The site on Trafficking protein particle complex subunit 2-like protein, from green plants, posed a problem of mixed chemistry. A binder had to cover a helix whose exposed side chains ran from hydrophobic and aromatic at one end to acidic at the other, beside polar loops and an arginine.

Target sequence: MILCVAIVGQQNNPLYLQSFAGGDDVLKFHYIVHCSLDVFDEKASILRRTGTNLNDNFLGLLYPAEDYKVYGYMTNTRVKFVLVTSDLELKDLDIKTFFQRFHAAYIDVTSNPFHVPGKRIASPMFRDRVKTIVSSFGQL

Starting minibinder, 83 residues: GEGDEELPEFELSPEDQEFYAKVFMLFLEHYRPRYKRLKSEREKKALLRRMARRHASLANAYMQLYGVKSVSELVRIAIRILN

The predicted pose of the binder on its target:
Amino acid sequence: MILCVAIVGQQNNPLYLQSFAGGDDVLKFHYIVHCSLDVFDEKASILRRTGTNLNDNFLGLLYPAEDYKVYGYMTNTRVKFVLVTSDLELKDLDIKTFFQRFHAAYIDVTSNPFHVPGKRIASPMFRDRVKTIVSSFGQL
Amino acid sequence: GEGDEELPEFELSPEDQEFYAKVFMLFLEHYRPRYKRLKSEREKKALLRRMARRHASLANAYMQLYGVKSVSELVRIAIRILN
């Protein structure tokens, strides 16, 4: 089950967070996302030094916890995408496909001339698109 | 300002200041074990300055909400909380 998805800007500023867990867990997910950014930078640094991920922005599992797993994806412009999931049988290929679709949605919404660069994404259409993407992965 | 680089500034609504200041307080606890293992005051201050710079949106929210005027002041407050 996908619990939360987030987008974090170049300066580690939050641009988007959407919870699917229900209730008022948004504060908890912001905490989780920010904790993951320290591990995120470490993992991205390792992959860049080895040169092993030149055509693949996917960083893999950043951090397992008791009740969830955190996966990371980073663009060449250092925009960071975060997926928080429970103990589901999601394969790495499926998670990569999720991030590719999530990244495409981000490109579309930030290409809108009414979007203010570097600001939070407030588009209801974007929220609905992300919900559709999430619904296509393992929850149904 | 006082021998340190200023943090990037973010324009935050009052609601965002309150919310991200709460996130900052939770996030500060995440640093407590690492902070406690350091032996010198200099190393402790360096850790907290690096944290504030890396997570400037959280630090800014706390600073704007509580009228904290410098990173040095923020670090002194964080030290009091973590000790």

The binder's first helix supplied most of the starting contacts, with further help from positions 10, 54, 55, 57 and 58. All structures and binding effects here were computed, not measured, and may be mistaken.

## Variant 1: H30L

H30L was notable because it greatly impaired predicted binding relative to the starting design. Binder His30 had rested against target Tyr31 and Cys35, but with leucine the binder could not be placed reliably. This patch may prefer a flat, polar ring to a branched hydrocarbon.

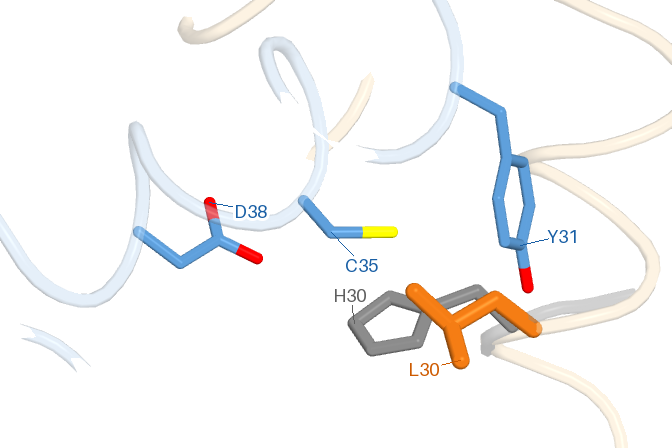
H30L is shown with target Tyr31, Cys35 and Asp38, with the old side chain gray, the new one orange and target residues blue. In every panel, a dashed line is a polar contact in that particular model; some don't hold up in repeat predictions, and the text doesn't count them.

## Variant 2: V23A+L26V

With V23A+L26V in place, predicted binding fell sharply. Binder Val23 had covered target Leu27 and His30, while binder Leu26 met target Leu27 and Tyr31. No dependable arrangement emerged, possibly because shortening both side chains left this hydrophobic stretch poorly covered.

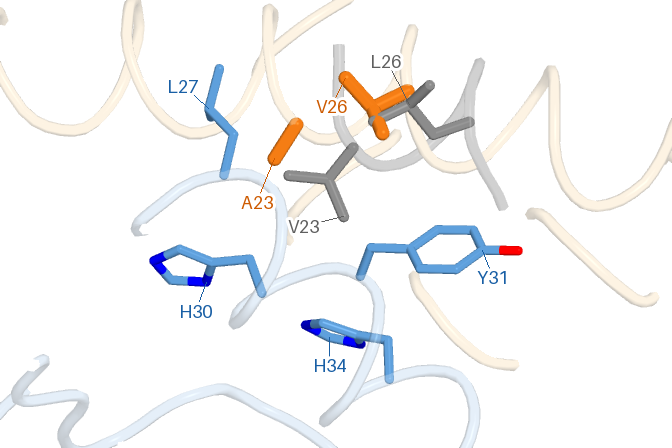
V23A+L26V is shown with target Leu27, His30, Tyr31 and His34.

## Variant 3: Y20M+F27Y

Owing to Y20M+F27Y, the modelled complex weakened greatly. Binder Met20 kept the contact with target His30 but lost target Pro14, and binder Ser57 left target Asn13. Binder Tyr27 still met target His34 and Cys35 and added a hydrogen bond to Asp38, which did not rescue the pair.

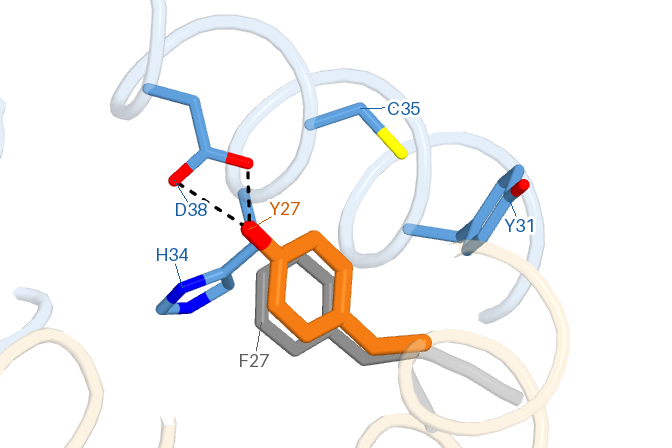
F27Y is shown with target Tyr31, His34, Cys35 and Asp38.

## Variant 4: Y31K

Predicted binding after Y31K was weaker. Binder Tyr31's hydrogen bond to target Asp38 became a lysine salt bridge. Binder His30 also gained a hydrogen bond to target Tyr31, while binder Ser57 lost target Asn13. The charge pair may not have repaid the cost of immobilizing a flexible, well-hydrated lysine.

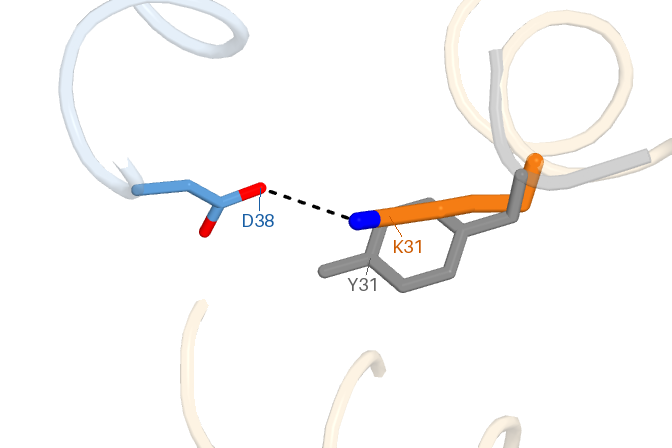
Y31K is shown with target Asp38.

## Variant 5: Y20E+H55S

When Y20E+H55S was made, binding was expected to be much poorer. Binder Tyr20 had lain against target Pro14 and His30, and binder His55 had touched target Leu37 and hydrogen-bonded to Asp38. Losing both rings plausibly loosened two separate patches, but the new geometry was too uncertain to interpret.

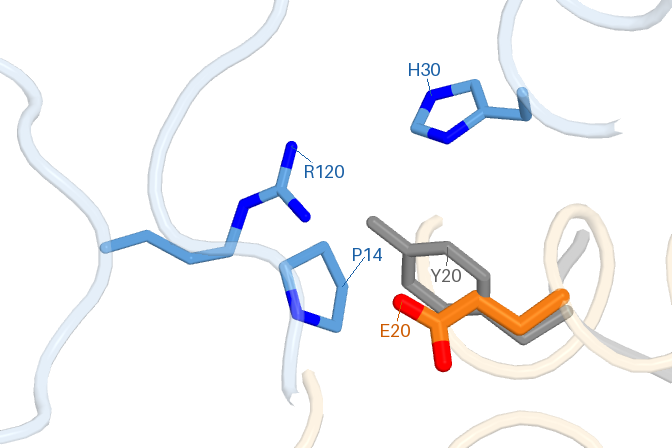
Y20E is shown with target Pro14, His30 and Arg120.

## Variant 6: K22T+V23I

K22T+V23I merited attention because it impaired predicted binding. Binder Thr22 settled against target Leu27, which lysine had only grazed, and binder Ile23 retained target Leu27 and His30. Binder Glu11 gained a salt bridge to target Lys119, and binder Tyr31 added packing against target Asp38. These contacts did not explain the decline.

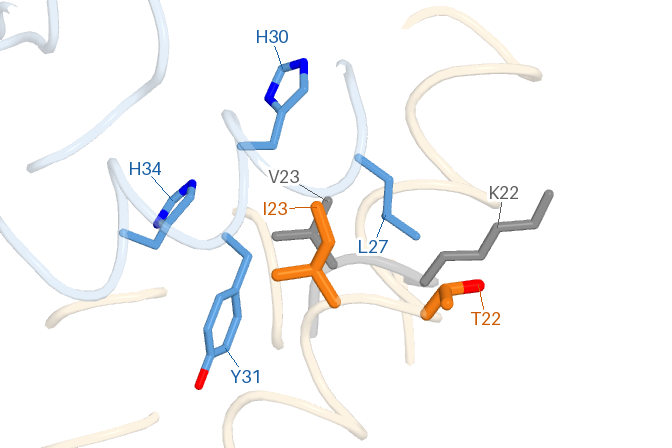
K22T+V23I is shown with target Leu27, His30, Tyr31 and His34.

## Variant 7: Y20I

With Y20I in place, computed binding dropped steeply, and the binder's position became uncertain. This swap isolated binder position 20, suggesting that tyrosine's broad ring spanned target Pro14 and His30 in a way that a shorter, branched side chain could not.

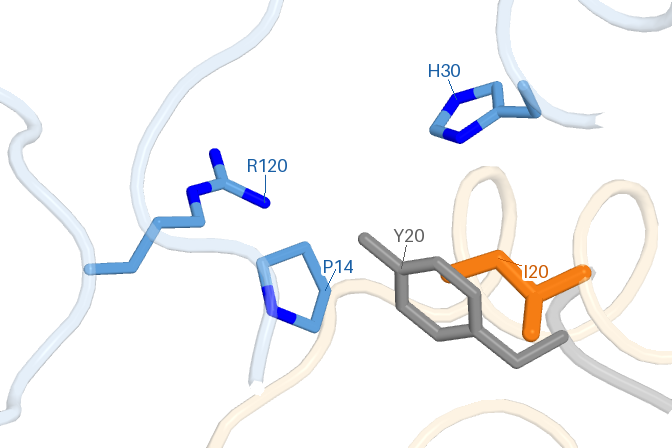
Y20I is shown with target Pro14, His30 and Arg120.

## Variant 8: E5D+A52F

As a result of E5D+A52F, the predicted complex weakened. Neither binder position, in a loop and the second helix respectively, held a lasting target contact before or after. Binder His30 gained a hydrogen bond to target Tyr31, leaving the loss unexplained.

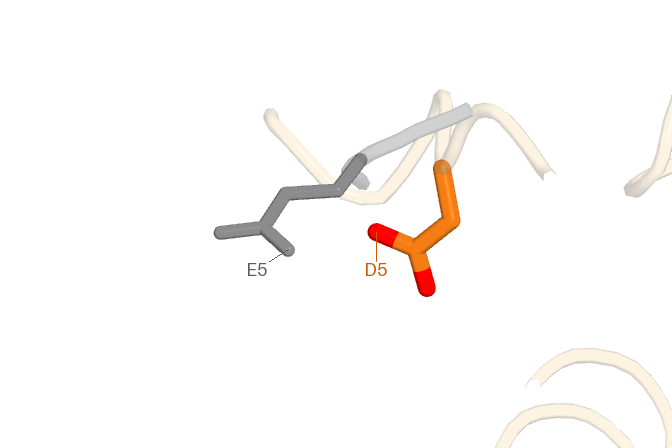
E5D is shown, with no target residue close enough to draw.

## Variant 9: V23I+L26Y

Modelled binding after V23I+L26Y was much weaker. Both binder positions kept their partners, and Tyr26 also reached target Lys28. However, binder Phe19 lost target Val26 and Leu27, and binder Tyr20 lost target His30. Both rings instead met target Arg120, with Tyr20 hydrogen-bonding to the target's Pro14 backbone. The added bulk may have displaced the binder helix.

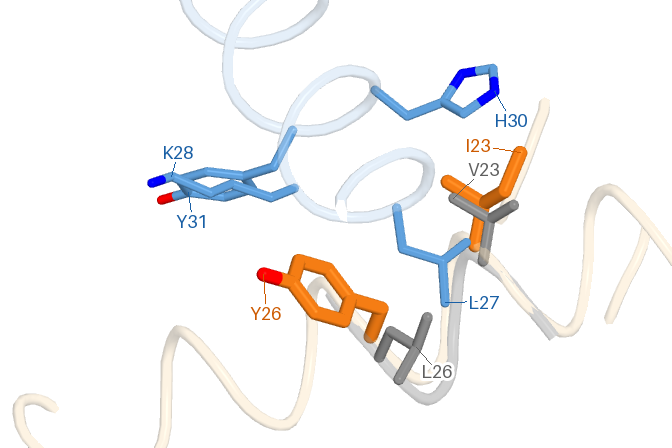
V23I+L26Y is shown with target Leu27, Lys28, His30 and Tyr31, with the old binder laid onto the new pose.

## Variant 10: L26I+Y31T

Once L26I+Y31T was made, binding was predicted to be far poorer, with no trustworthy placement. Binder Leu26 had contacted target Leu27 and Tyr31, and the binder's own Tyr31 had hydrogen-bonded to target Asp38. Both replacements branch near the backbone, which helices tend to disfavor, and threonine probably lacked tyrosine's reach.

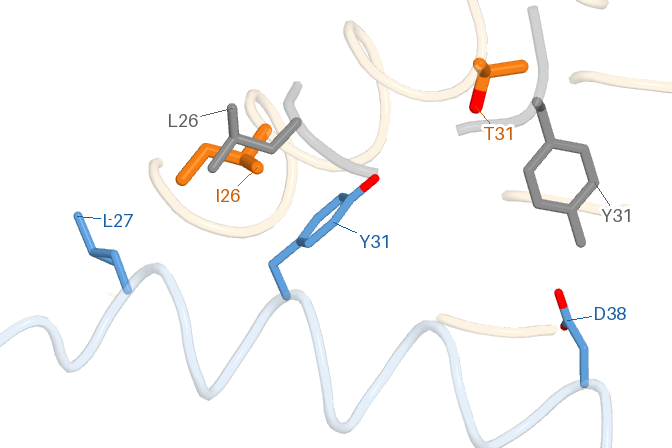
L26I+Y31T is shown with target Leu27, Tyr31 and Asp38.

## Variant 11: R76E

R76E was of interest because it impaired computed binding. Neither side chain at this position in the binder's fourth helix steadily touched the target, so contacts offered no explanation. Reversing the charge may have affected the binder's fold or its longer-range electrostatics.

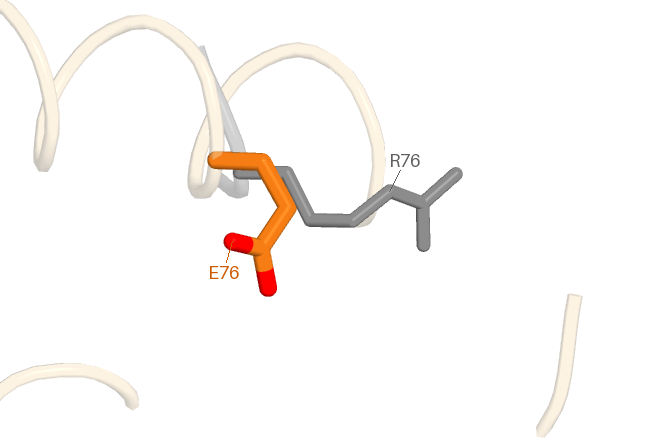
R76E is shown, with no target residue near enough to draw.

## Variant 12: N83Q

With N83Q in place, predicted binding stayed roughly level. The binder's last residue remained an amide with no persistent target contact, consistent with a neutral change. The starting design was still the running best.

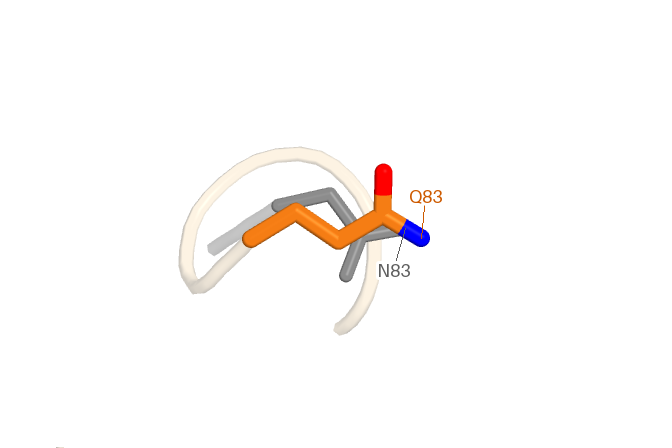
N83Q is shown, with no target residue within drawing range.

## Variant 13: F27V+R54K

Owing to F27V+R54K, the modelled complex strengthened, and both swaps were carried forward. Binder Lys54 kept arginine's backbone hydrogen bond with target Asn12 and salt bridge to Asp38, and added a bridge to Asp41. Binder Val27 only brushed target Tyr31, His34 and Cys35, whereas phenylalanine had pressed against the last two. Binder Val23 lost target Leu27, and binder His55 lost target Leu37 and Asp38. Better charge pairing may have outweighed these losses, but neither swap was tested alone.

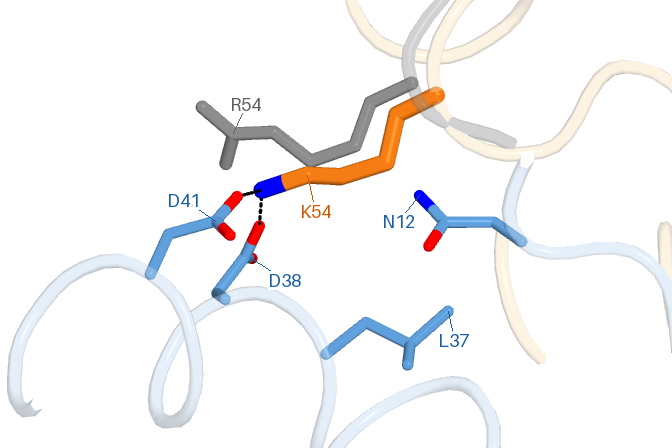
R54K is shown with target Asn12, Leu37, Asp38 and Asp41.

## Variant 14: D16E

Predicted binding after D16E was stronger, and the swap joined the running best. Both acids at binder position 16 formed a salt bridge with target Arg120. Glutamate's extra methylene may have let the same pair meet with less strain.

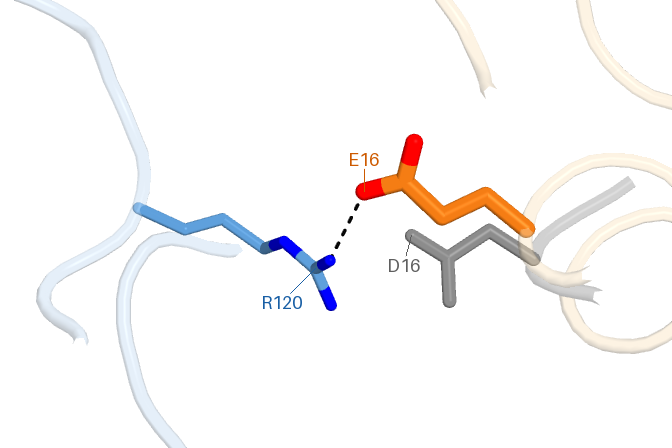
D16E is shown with target Arg120.

## Variant 15: F19E

When F19E was made, binding was expected to be much poorer. Binder Phe19 had covered target Val26, Leu27 and His30, whereas glutamate scarcely reached the first two. Binder Val23 and His55 gained contacts, while Leu26 and Ser57 lost some. A carboxylate was probably ill suited to this largely nonpolar patch.

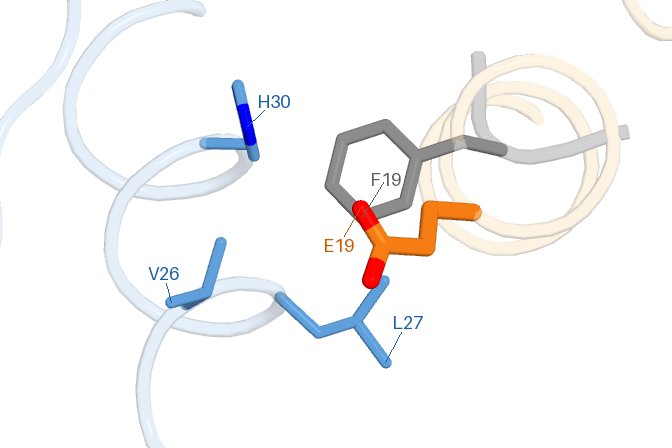
F19E is shown with target Val26, Leu27 and His30.

## Variant 16: L58A

L58A deserved a look because it severely impaired predicted binding. Leu58, in the binder's third helix, had leaned on target His34, and alanine left the docking uncertain. A lone methyl group was probably too small to support that contact.

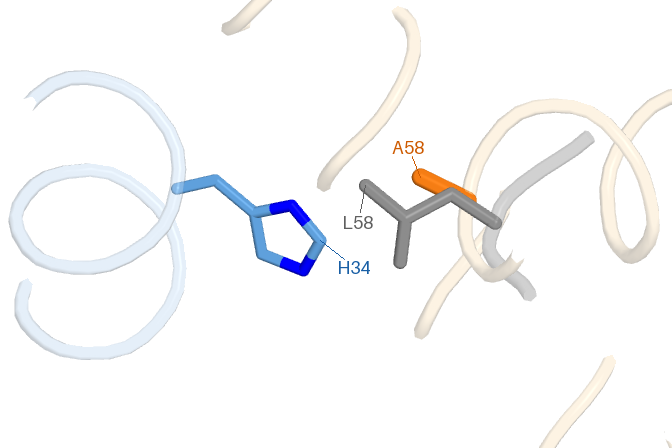
L58A is shown with target His34.

## Variant 17: S57Y

With S57Y in place, computed binding rose, and the swap entered the running best. Binder Ser57 had contacted only target Asn13, while tyrosine also reached Pro14. Aromatic rings often sit favorably against proline, which may explain the gain.

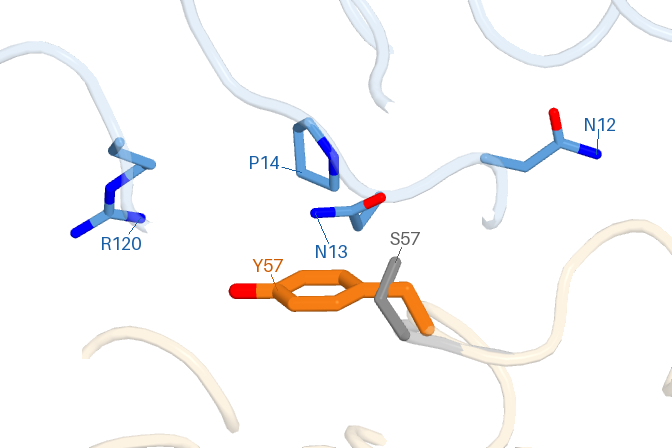
S57Y is shown with target Asn12, Asn13, Pro14 and Arg120.

## Variant 18: K54R+L65K

Following K54R+L65K, the predicted complex held about as before, and neither swap was kept. Binder Arg54 preserved lysine's contacts with target Asn12, Asp38 and Asp41 and added Leu37. Binder Tyr57 gained a hydrogen bond to target Arg120, while binder position 65 still had no steady partner. Either basic residue may therefore serve at 54, although the accompanying swap could have masked a difference.

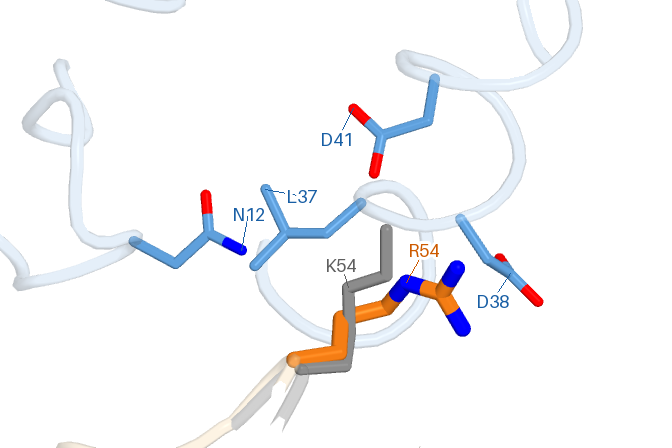
K54R is shown with target Asn12, Leu37, Asp38 and Asp41.

## The resulting design

The overall best was variant 17, carrying D16E+F27V+R54K+S57Y. Its predicted binding was far better than the starting design's, and its interface was modelled with confidence.

Final sequence: GEGDEELPEFELSPEEQEFYAKVFMLVLEHYRPRYKRLKSEREKKALLRRMARKHAYLANAYMQLYGVKSVSELVRIAIRILN

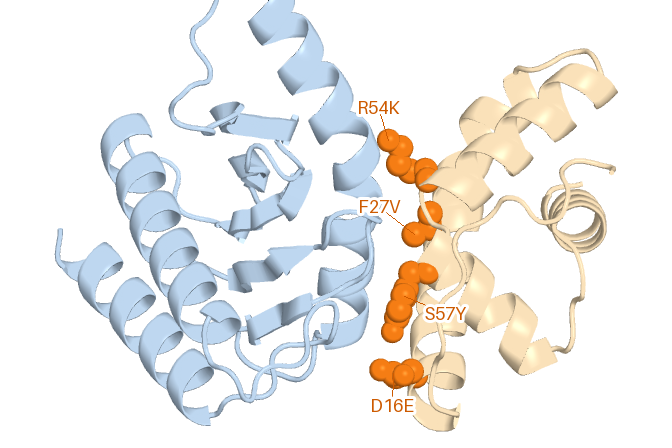
The whole final complex is shown with the target pale blue, the binder pale orange and side chains that differ from the start as orange spheres.

## What the predictions favored

Along the target helix, the predictions favored close-fitting rings and hydrophobic side chains. These were binder Phe19 on target Val26, Leu27 and His30, binder Tyr20 on target Pro14 and His30, binder His30 on target Tyr31 and Cys35, and binder Leu58 on target His34. Paired swaps also supported keeping binder Val23 and Leu26.

Around that core, they favored binder glutamate at 16 for target Arg120 and tyrosine at 57 for target Asn13 and Pro14. Target Asp38 accepted a hydrogen bond from binder Tyr31 and a salt bridge from binder Arg34, while target Asp41 paired with a basic residue at binder position 54.

The predictions argued against replacing the binder's rings at 19, 20, 30 or 31, trimming Leu58 to alanine, or shrinking or enlarging 23 and 26 together. They also cautioned against assuming that added contacts would help or that swaps outside the interface would be harmless.